# Editing an antibody Fv against a TusA family sulfurtransferase

The target is a sulfurtransferase TusA family protein from Candidatus Acidulodesulfobacterales.

Target sequence: MAEEKDLENEKPDEILDVVGEVCPNTELMAEKKLSKMKVGQVLEVYTDHEAAIENSFPSMLNKLKYPYYVIKTGPRKYTLKIRKTS

Starting Fv, numbered sequentially along each chain: VH: QVQLQESGPELVKPGASVKISCKASGYTFTKFPMSWVKQSNGKSLEWIGIIKPSDGKTNYNQKFKGKATLTVDQASSTAYMQLNSLTSEDSAVYYCVRGIHGLWVMGYWGQGTTLTVSS VL: DIVLTQSPSSIYASLGERVTLTCKASQDIKLFLNWFQQKPGKSPKTLIYRARMLMDGVPSRFSGGGSGQDYSLTISSLEFEDIGIYYCLQDRDDPYTFGGGTRLEIK

Predicted structure:
Amino acid sequence: MAEEKDLENEKPDEILDVVGEVCPNTELMAEKKLSKMKVGQVLEVYTDHEAAIENSFPSMLNKLKYPYYVIKTGPRKYTLKIRKTS
Amino acid sequence: QVQLQESGPELVKPGASVKISCKASGYTFTKFPMSWVKQSNGKSLEWIGIIKPSDGKTNYNQKFKGKATLTVDQASSTAYMQLNSLTSEDSAVYYCVRGIHGLWVMGYWGQGTTLTVSS
Amino acid sequence: DIVLTQSPSSIYASLGERVTLTCKASQDIKLFLNWFQQKPGKSPKTLIYRARMLMDGVPSRFSGGGSGQDYSLTISSLEFEDIGIYYCLQDRDDPYTFGGGTRLEIK
């Protein structure tokens, strides 16, 4: 669910590289990063873990009510854009 | 296939203005920002600014405010850069540069436009 | 402005050798580091973005690394087509700034 169409092309404020990580580390590392960011900021996450994109990230972000957008750039290549709204 | 075709070389006199074009194809023009980069003496690279084609909003390197003006024409999928009050220091190769995969990161470069300012 | 210092300024290496270029930032740029290759008379070509992410079509012998202020580009086995100048770019802070380049040549 991407509530914010502008997220796809918005310059991020922070980058998180979790390529090679698996659940729950993928989403836990992202949640930790988001907790230290300012409201309104965008986190850009890189992952190769499809299960995180399909399940773990949506579950966490929907609970936090943070809008997000997923870009698949190739086989096992995902970019996730997240806006911290609270 | 992403392609950025810049206008041809320019030879101009000091004090003139020039408008360099960058025609985009192979992607949805309004989805990606466009940056402009100056390369002096074949080595020194400087970021000039960036424009969002969807709404025309710009952000300039302070060094180039008043020197460069960035615009777009959505109908023709073309970005433009106007350079004013040209001096010999403006002689350089100028590149348009598009973001990667919907991101702001500079990824796809035009072929470059050589500008020579000479009396 | 964030200053990027590339070293060495030139590398002379043999075909098949492992080559590492470095880019040091004047402050923490948090993976906002990109690498470009420019061959003589050609426009730059982006190789790596966000410090470590390979552009499509770039050979897997290229890799990026580092974090904070210290970044590197590695070519695992040098090929003749890799000759050129390599630039780093930070897009963390405005204005975005480039390094001075590293020239790579075959000896």

Nothing here was measured in an experiment: all structures and binding effects are computational predictions.

## VL CDR2 and the surrounding loops

Q: In trial 1, what is the predicted consequence of VL L54F for binding?

A: Essentially unaltered binding is predicted, so the starting design remains the parent sequence. VL Leu54, in CDR2, hydrogen-bonds to target Lys77 through its backbone, and phenylalanine does the same. A main-chain bond probably asks little of the side chain. Elsewhere, VL Phe32 loses contact with target Glu14 at no evident cost.

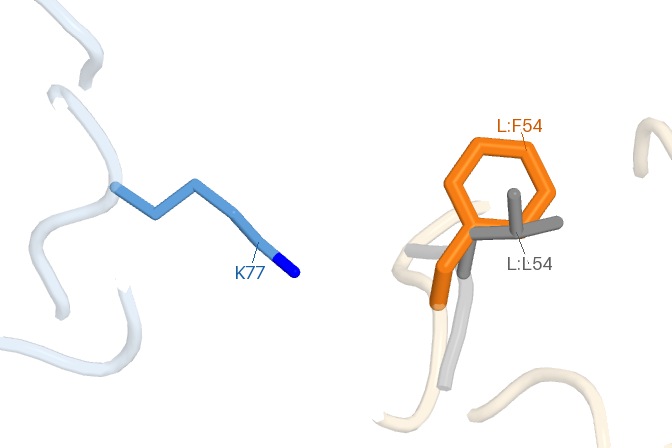
VL L54F beside target Lys77, with the old side chain gray, the new one orange and the target blue. The close-ups each come from a single predicted structure, whose polar contacts are dashed; the text counts only contacts that most of the models share.

Q: Relative to the parent sequence, would trial 2, VH W104D + VL L31W, be expected to raise or lower binding?

A: It is expected to lower it greatly. In the parent sequence, VH Trp104 of CDR3 lies against target Asn9, Glu10 and Lys11 and hydrogen-bonds to the Asn9 backbone, while VL Leu31 of CDR1 touches target Ile15. The variant cannot be placed reliably on the target. Trading a broad ring for a small acid near target Glu10 could be costly, as could crowding target Ile15, but the two effects cannot be separated.

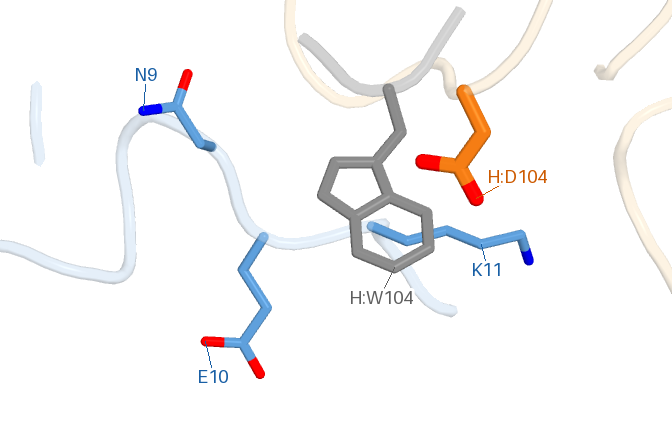
VH W104D laid onto the earlier design's pose, with target Asn9, Glu10 and Lys11.

Q: Does trial 3, VL Y49V, weaken or strengthen the modelled grip?

A: It weakens the modelled grip severely. VL Tyr49, a framework residue, rests against target Tyr46, whereas valine makes no lasting contact, probably because it is too short. VL Phe32 also loses target Asp13 and Glu14. New hydrogen bonds elsewhere, to target Glu8, Asn9 and Tyr46, do not compensate, which suggests that the aromatic pairing is hard to replace.

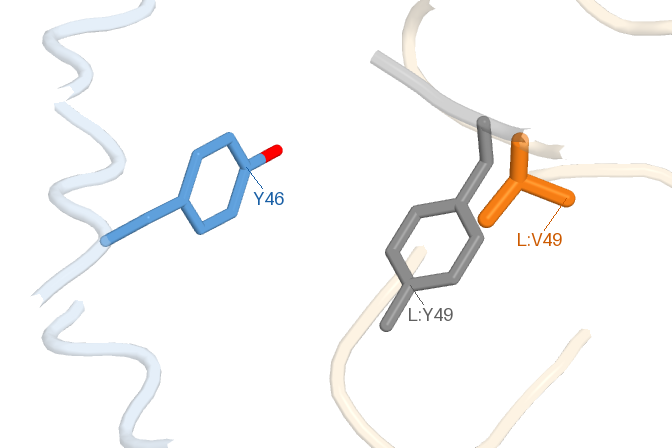
VL Y49V beside target Tyr46.

## VH CDR1 and CDR3, with VL CDR1

Q: Is trial 4, VH F32T, predicted to damage binding?

A: No; predicted binding improves, and VH F32T joins the parent sequence. Both phenylalanine and threonine at this CDR1 position only graze target Asn9. Elsewhere, VH Leu103 gains contact with target Ile71, while VH Lys31 loses its backbone hydrogen bond to target Asn9. The smaller residue may let the loops settle differently, but its own contacts do not explain the gain.

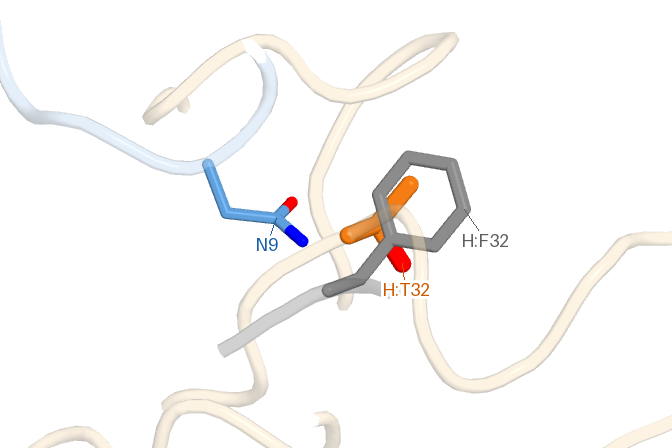
VH F32T beside target Asn9.

Q: What is the predicted consequence of trial 5, VH L103I + VL L31Y?

A: Predicted binding is about the same, and neither edit is kept. VH Leu103 touches target Ile71 and Thr79, while isoleucine, which branches closer to the backbone, retains only Thr79. VL Tyr31 covers target Ile15 as leucine did. Both new residues still offer nonpolar surface to the target's strands, although opposing effects could be cancelling.

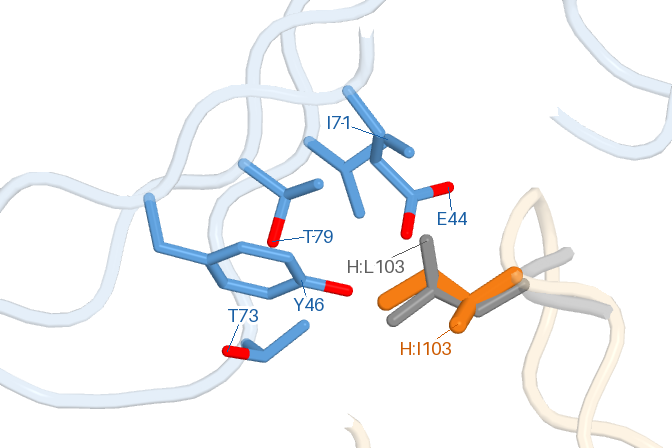
VH L103I with target Glu44, Tyr46, Ile71, Thr73 and Thr79.

## Charged residues of VL CDR2 and CDR3

Q: Would trial 6, VL R50N + VL R92P, be expected to raise or lower binding relative to the parent sequence?

A: A steep drop is expected. VL Arg50 lies across target Ile15 and Tyr46 and forms a salt bridge with target Glu44, while the backbone of VL Arg92 hydrogen-bonds to target Lys11. The variant has no dependable binding geometry. Asparagine lacks arginine's reach and charge, and proline constrains the backbone and removes its amide hydrogen, so either edit could be responsible.

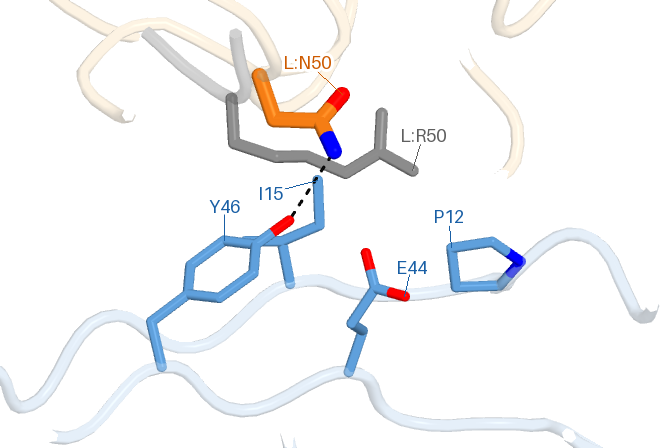
VL R50N with target Pro12, Ile15, Glu44 and Tyr46.

Q: Does trial 7, VL D91Y, weaken or strengthen the modelled grip?

A: The modelled grip is far weaker. This CDR3 position keeps its backbone hydrogen bond to target Lys11, but VL Tyr96 loses its contact with that lysine. VL Arg50 gains a hydrogen bond to target Tyr46 without rescuing the design. Replacing a small acid with a bulky ring may disturb the space around target Lys11 or remove a favorable nearby charge.

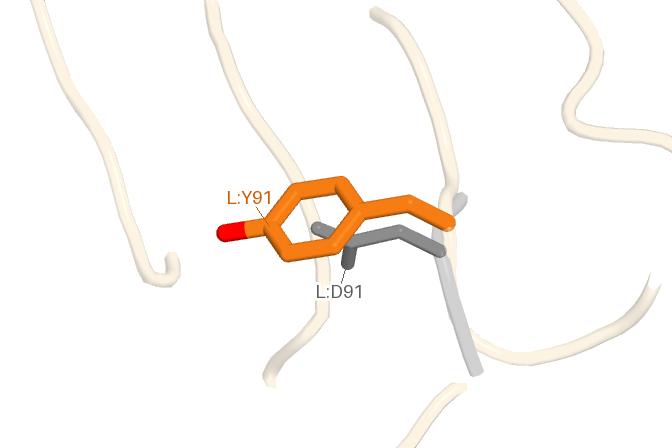
VL D91Y, with no target residue close enough to be drawn.

Q: Is trial 8, VL D56L, predicted to damage binding?

A: No; predicted binding is stable, and the parent sequence stays. VL Asp56 forms a salt bridge with target Lys77, whereas leucine finds no persistent partner. VH Trp104 also loses its hydrogen bond to the target Asn9 backbone. Both interactions appear dispensable, perhaps because water can satisfy these polar groups nearly as well.

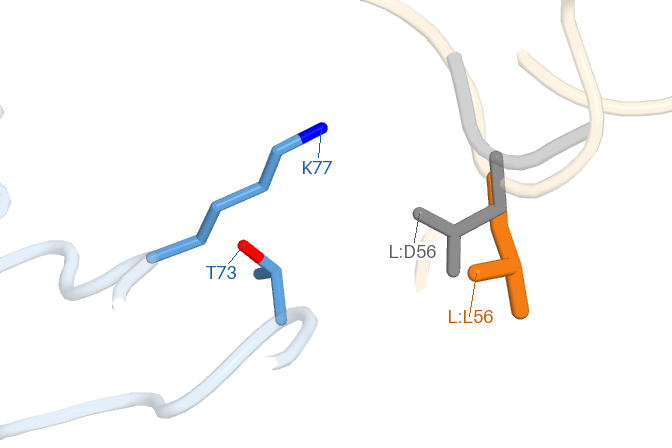
VL D56L with target Thr73 and Lys77.

## Loops facing the target's N-terminal stretch

Q: What is the predicted consequence of trial 9, VH K31R?

A: Little change in binding is predicted, and the edit is not adopted. In the current parent sequence, VH Lys31 of CDR1 leans on target Glu8 and forms a salt bridge with it. Arginine gives up the close packing but keeps the bridge, suggesting that either positive side chain serves here.

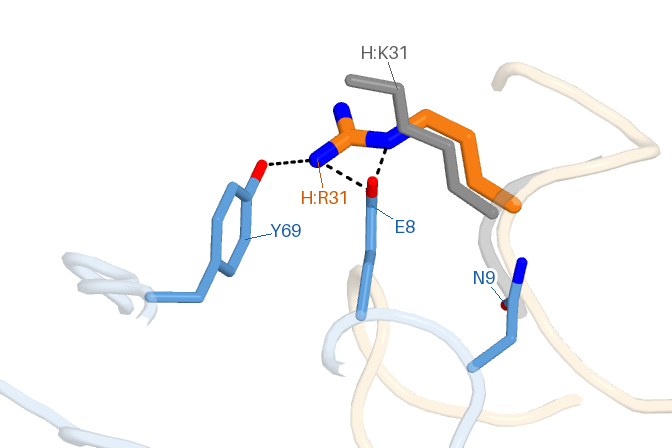
VH K31R with target Glu8, Asn9 and Tyr69.

Q: Relative to the parent sequence, would trial 10, VH K31L + VH W104E, be expected to raise or lower binding?

A: It is expected to lower it sharply. No trustworthy arrangement of the complex emerges. Leucine cannot reproduce the salt bridge from VH Lys31 to target Glu8, and glutamate lacks the ring that VH Trp104 spreads over target Asn9 to Lys11. As in trial 2, an acid faces an already acidic stretch. That casts suspicion on losing the tryptophan, though neither trial isolates it.

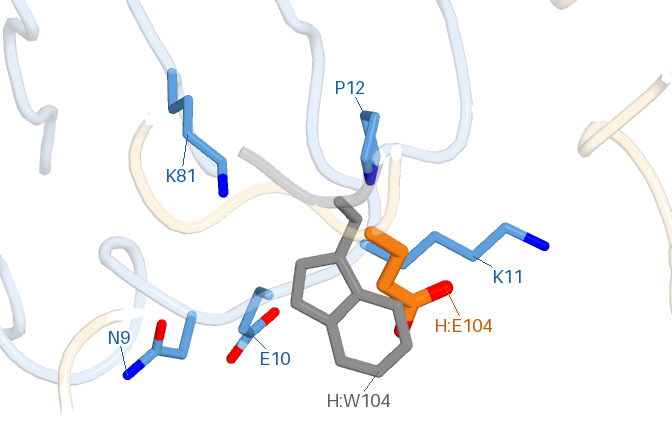
VH W104E laid onto the earlier design's pose, with target Asn9, Glu10, Lys11, Pro12 and Lys81.

Q: Does trial 11, VH G102M + VL F32I, weaken or strengthen the modelled grip?

A: It weakens the modelled grip. VL Phe32, in CDR1, spans target Pro12, Asp13 and Ile15, but isoleucine reaches only Ile15. VH Gly102, in CDR3, skims target Glu8 and Lys81, and methionine adds only glancing contact with target Tyr69 and Ile71.

VH Leu103 also loses target Ile71 and Thr79, and VL Asp91 loses its bond to target Lys11, although VL Lys30 gains contact with target Glu14. The missing ring, a crowded VH loop or both could explain the decline.

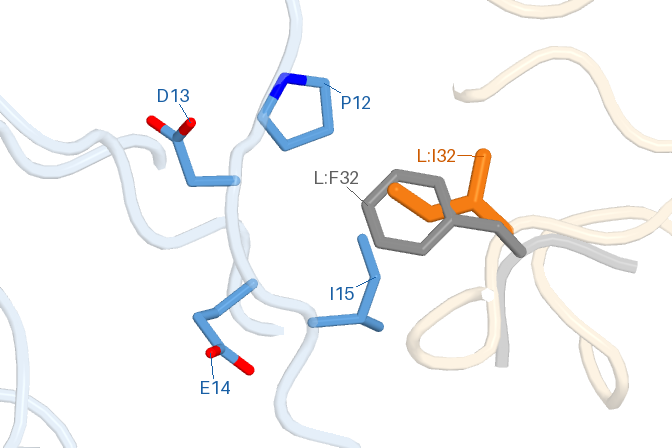
VL F32I with target Pro12, Asp13, Glu14 and Ile15.

## VL backbone contacts and VH CDR3

Q: Is trial 12, VL L54T, predicted to damage binding?

A: No; predicted binding holds steady, and the parent sequence keeps leucine. Threonine preserves the backbone hydrogen bond to target Lys77. Aliphatic, aromatic and small polar residues all behave alike here, supporting the inference that the main chain makes the relevant contact.

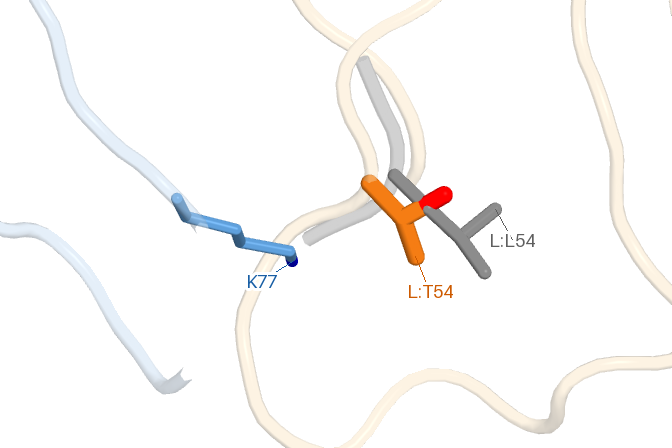
VL L54T beside target Lys77.

Q: What is the predicted consequence of trial 13, VL R92K?

A: Binding is predicted to be much the same, so arginine stays. Both residues hydrogen-bond to target Lys11 through the backbone. The starting design's bonds from VL Arg92 to target Asp13 and Glu14 are already absent in the parent sequence, so this conservative edit probably has little to disrupt.

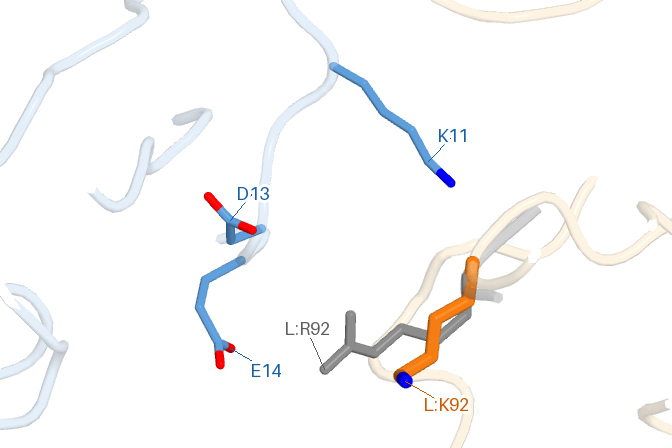
VL R92K with target Lys11, Asp13 and Glu14.

Q: Would trial 14, VH L103I + VL R92G, be expected to raise or lower binding relative to the parent sequence?

A: It is expected to raise it, and both edits enter the parent sequence. VH Ile103 again keeps target Thr79 and loses Ile71. VL Gly92 retains the backbone bond to target Lys11, while VL Lys30 gains a hydrogen bond to the target Asp13 backbone and settles against target Glu14.

Removing the arginine may give that lysine room and relieve repulsion between positive charges. VH L103I brings no predicted gain with a different partner in trial 5, which points toward the glycine, but neither edit is tested alone.

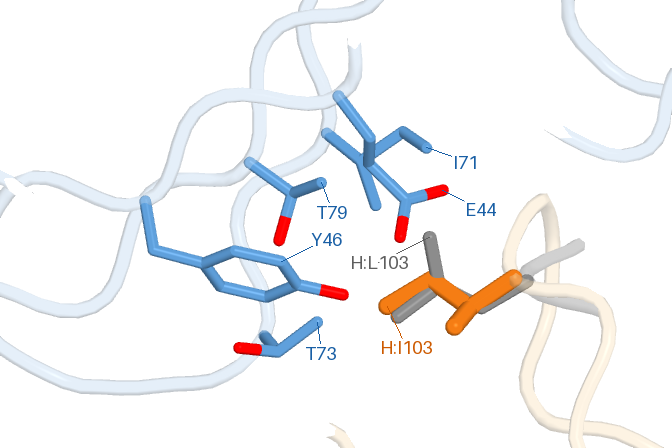
VH L103I with target Glu44, Tyr46, Ile71, Thr73 and Thr79.

## Around target Glu8, Asn9 and Tyr46

Q: Does trial 15, VH T32F + VH H101R, weaken or strengthen the modelled grip?

A: The modelled grip weakens. VH His101, in CDR3, touches and hydrogen-bonds to target Glu8; arginine, despite its complementary charge, lies against target Ile71 instead. The restored VH Phe32 meets target Asn9 more fully than threonine does, but VH Lys52 loses its packing and hydrogen bond there, and VH Lys31 no longer nestles against target Glu8. A poorer fit around these helical target residues is a plausible cause, and trial 4 suggests that the reversion contributes.

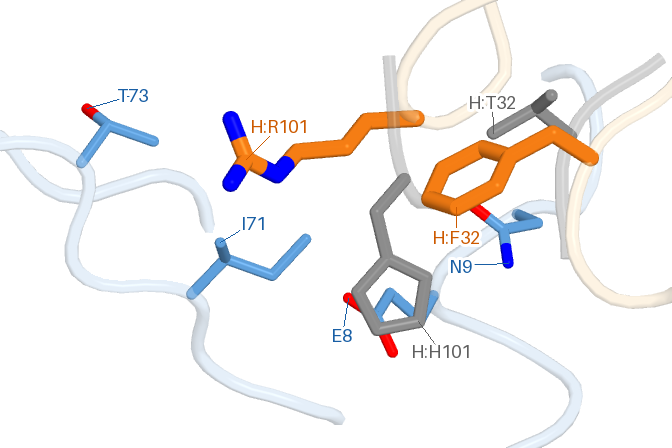
VH T32F + VH H101R, with the old binder laid onto the new pose, beside target Glu8, Asn9, Ile71 and Thr73.

Q: Is trial 16, VH S54E + VL Y49R, predicted to damage binding?

A: Yes; predicted binding suffers heavily. VH Ser54, in CDR2, only brushes target Asn9, while VL Tyr49 pairs with target Tyr46. The variant's placement is too uncertain to assign contacts. Losing the aromatic pair would fit trial 3, though an added glutamate near the acidic end of the target may also hurt.

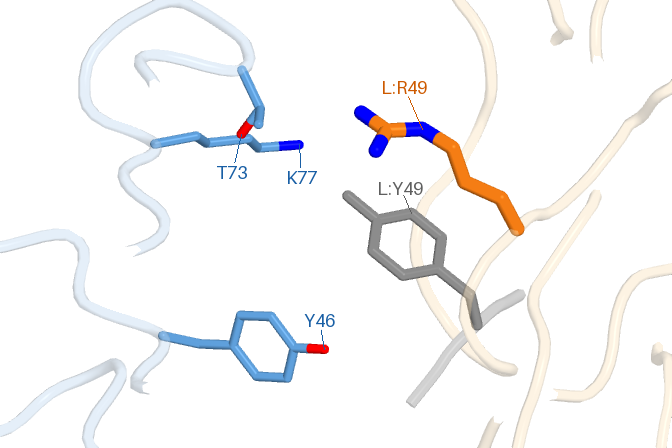
VL Y49R with target Tyr46, Thr73 and Lys77.

## The whole interface

The best design comes from trial 14 and carries VH F32T + VH L103I + VL R92G. It is predicted to bind far better than the starting design, and its interface is modelled with confidence.

Final sequence: VH: QVQLQESGPELVKPGASVKISCKASGYTFTKTPMSWVKQSNGKSLEWIGIIKPSDGKTNYNQKFKGKATLTVDQASSTAYMQLNSLTSEDSAVYYCVRGIHGIWVMGYWGQGTTLTVSS VL: DIVLTQSPSSIYASLGERVTLTCKASQDIKLFLNWFQQKPGKSPKTLIYRARMLMDGVPSRFSGGGSGQDYSLTISSLEFEDIGIYYCLQDGDDPYTFGGGTRLEIK

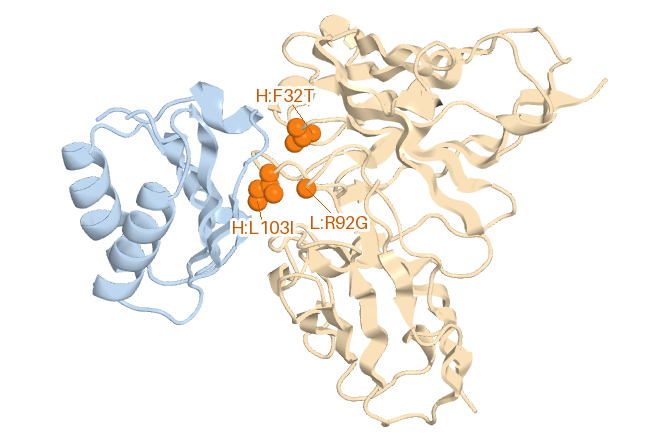
The final complex, with the target pale blue, the binder pale orange and the side chains that differ from the start as orange spheres.

The predictions favor aromatic side chains at the main packing sites: VL Tyr49 against target Tyr46, VH Trp104 over target Asn9 to Lys11, and VL Phe32 across target Pro12, Asp13 and Ile15. Of these, only VL Tyr49 is tested alone. They also favor keeping partners for the target's acids: VL Arg50 for Glu44, VL Lys30 for Glu14, and VH His101 with lysine or arginine at VH 31 for Glu8, though this rests largely on contacts and paired edits.

Smaller residues are favored at VH 32 and, alongside VH Ile103, at VL 92. VL 54 tolerates varied side chains, and VL 56 can give up its charge. A backbone contact does not guarantee such freedom, as VL Asp91 shows. The predictions argue against a bulky ring at that position, against removing the key aromatics, and, more tentatively, against adding acids opposite target Glu8 to Glu10.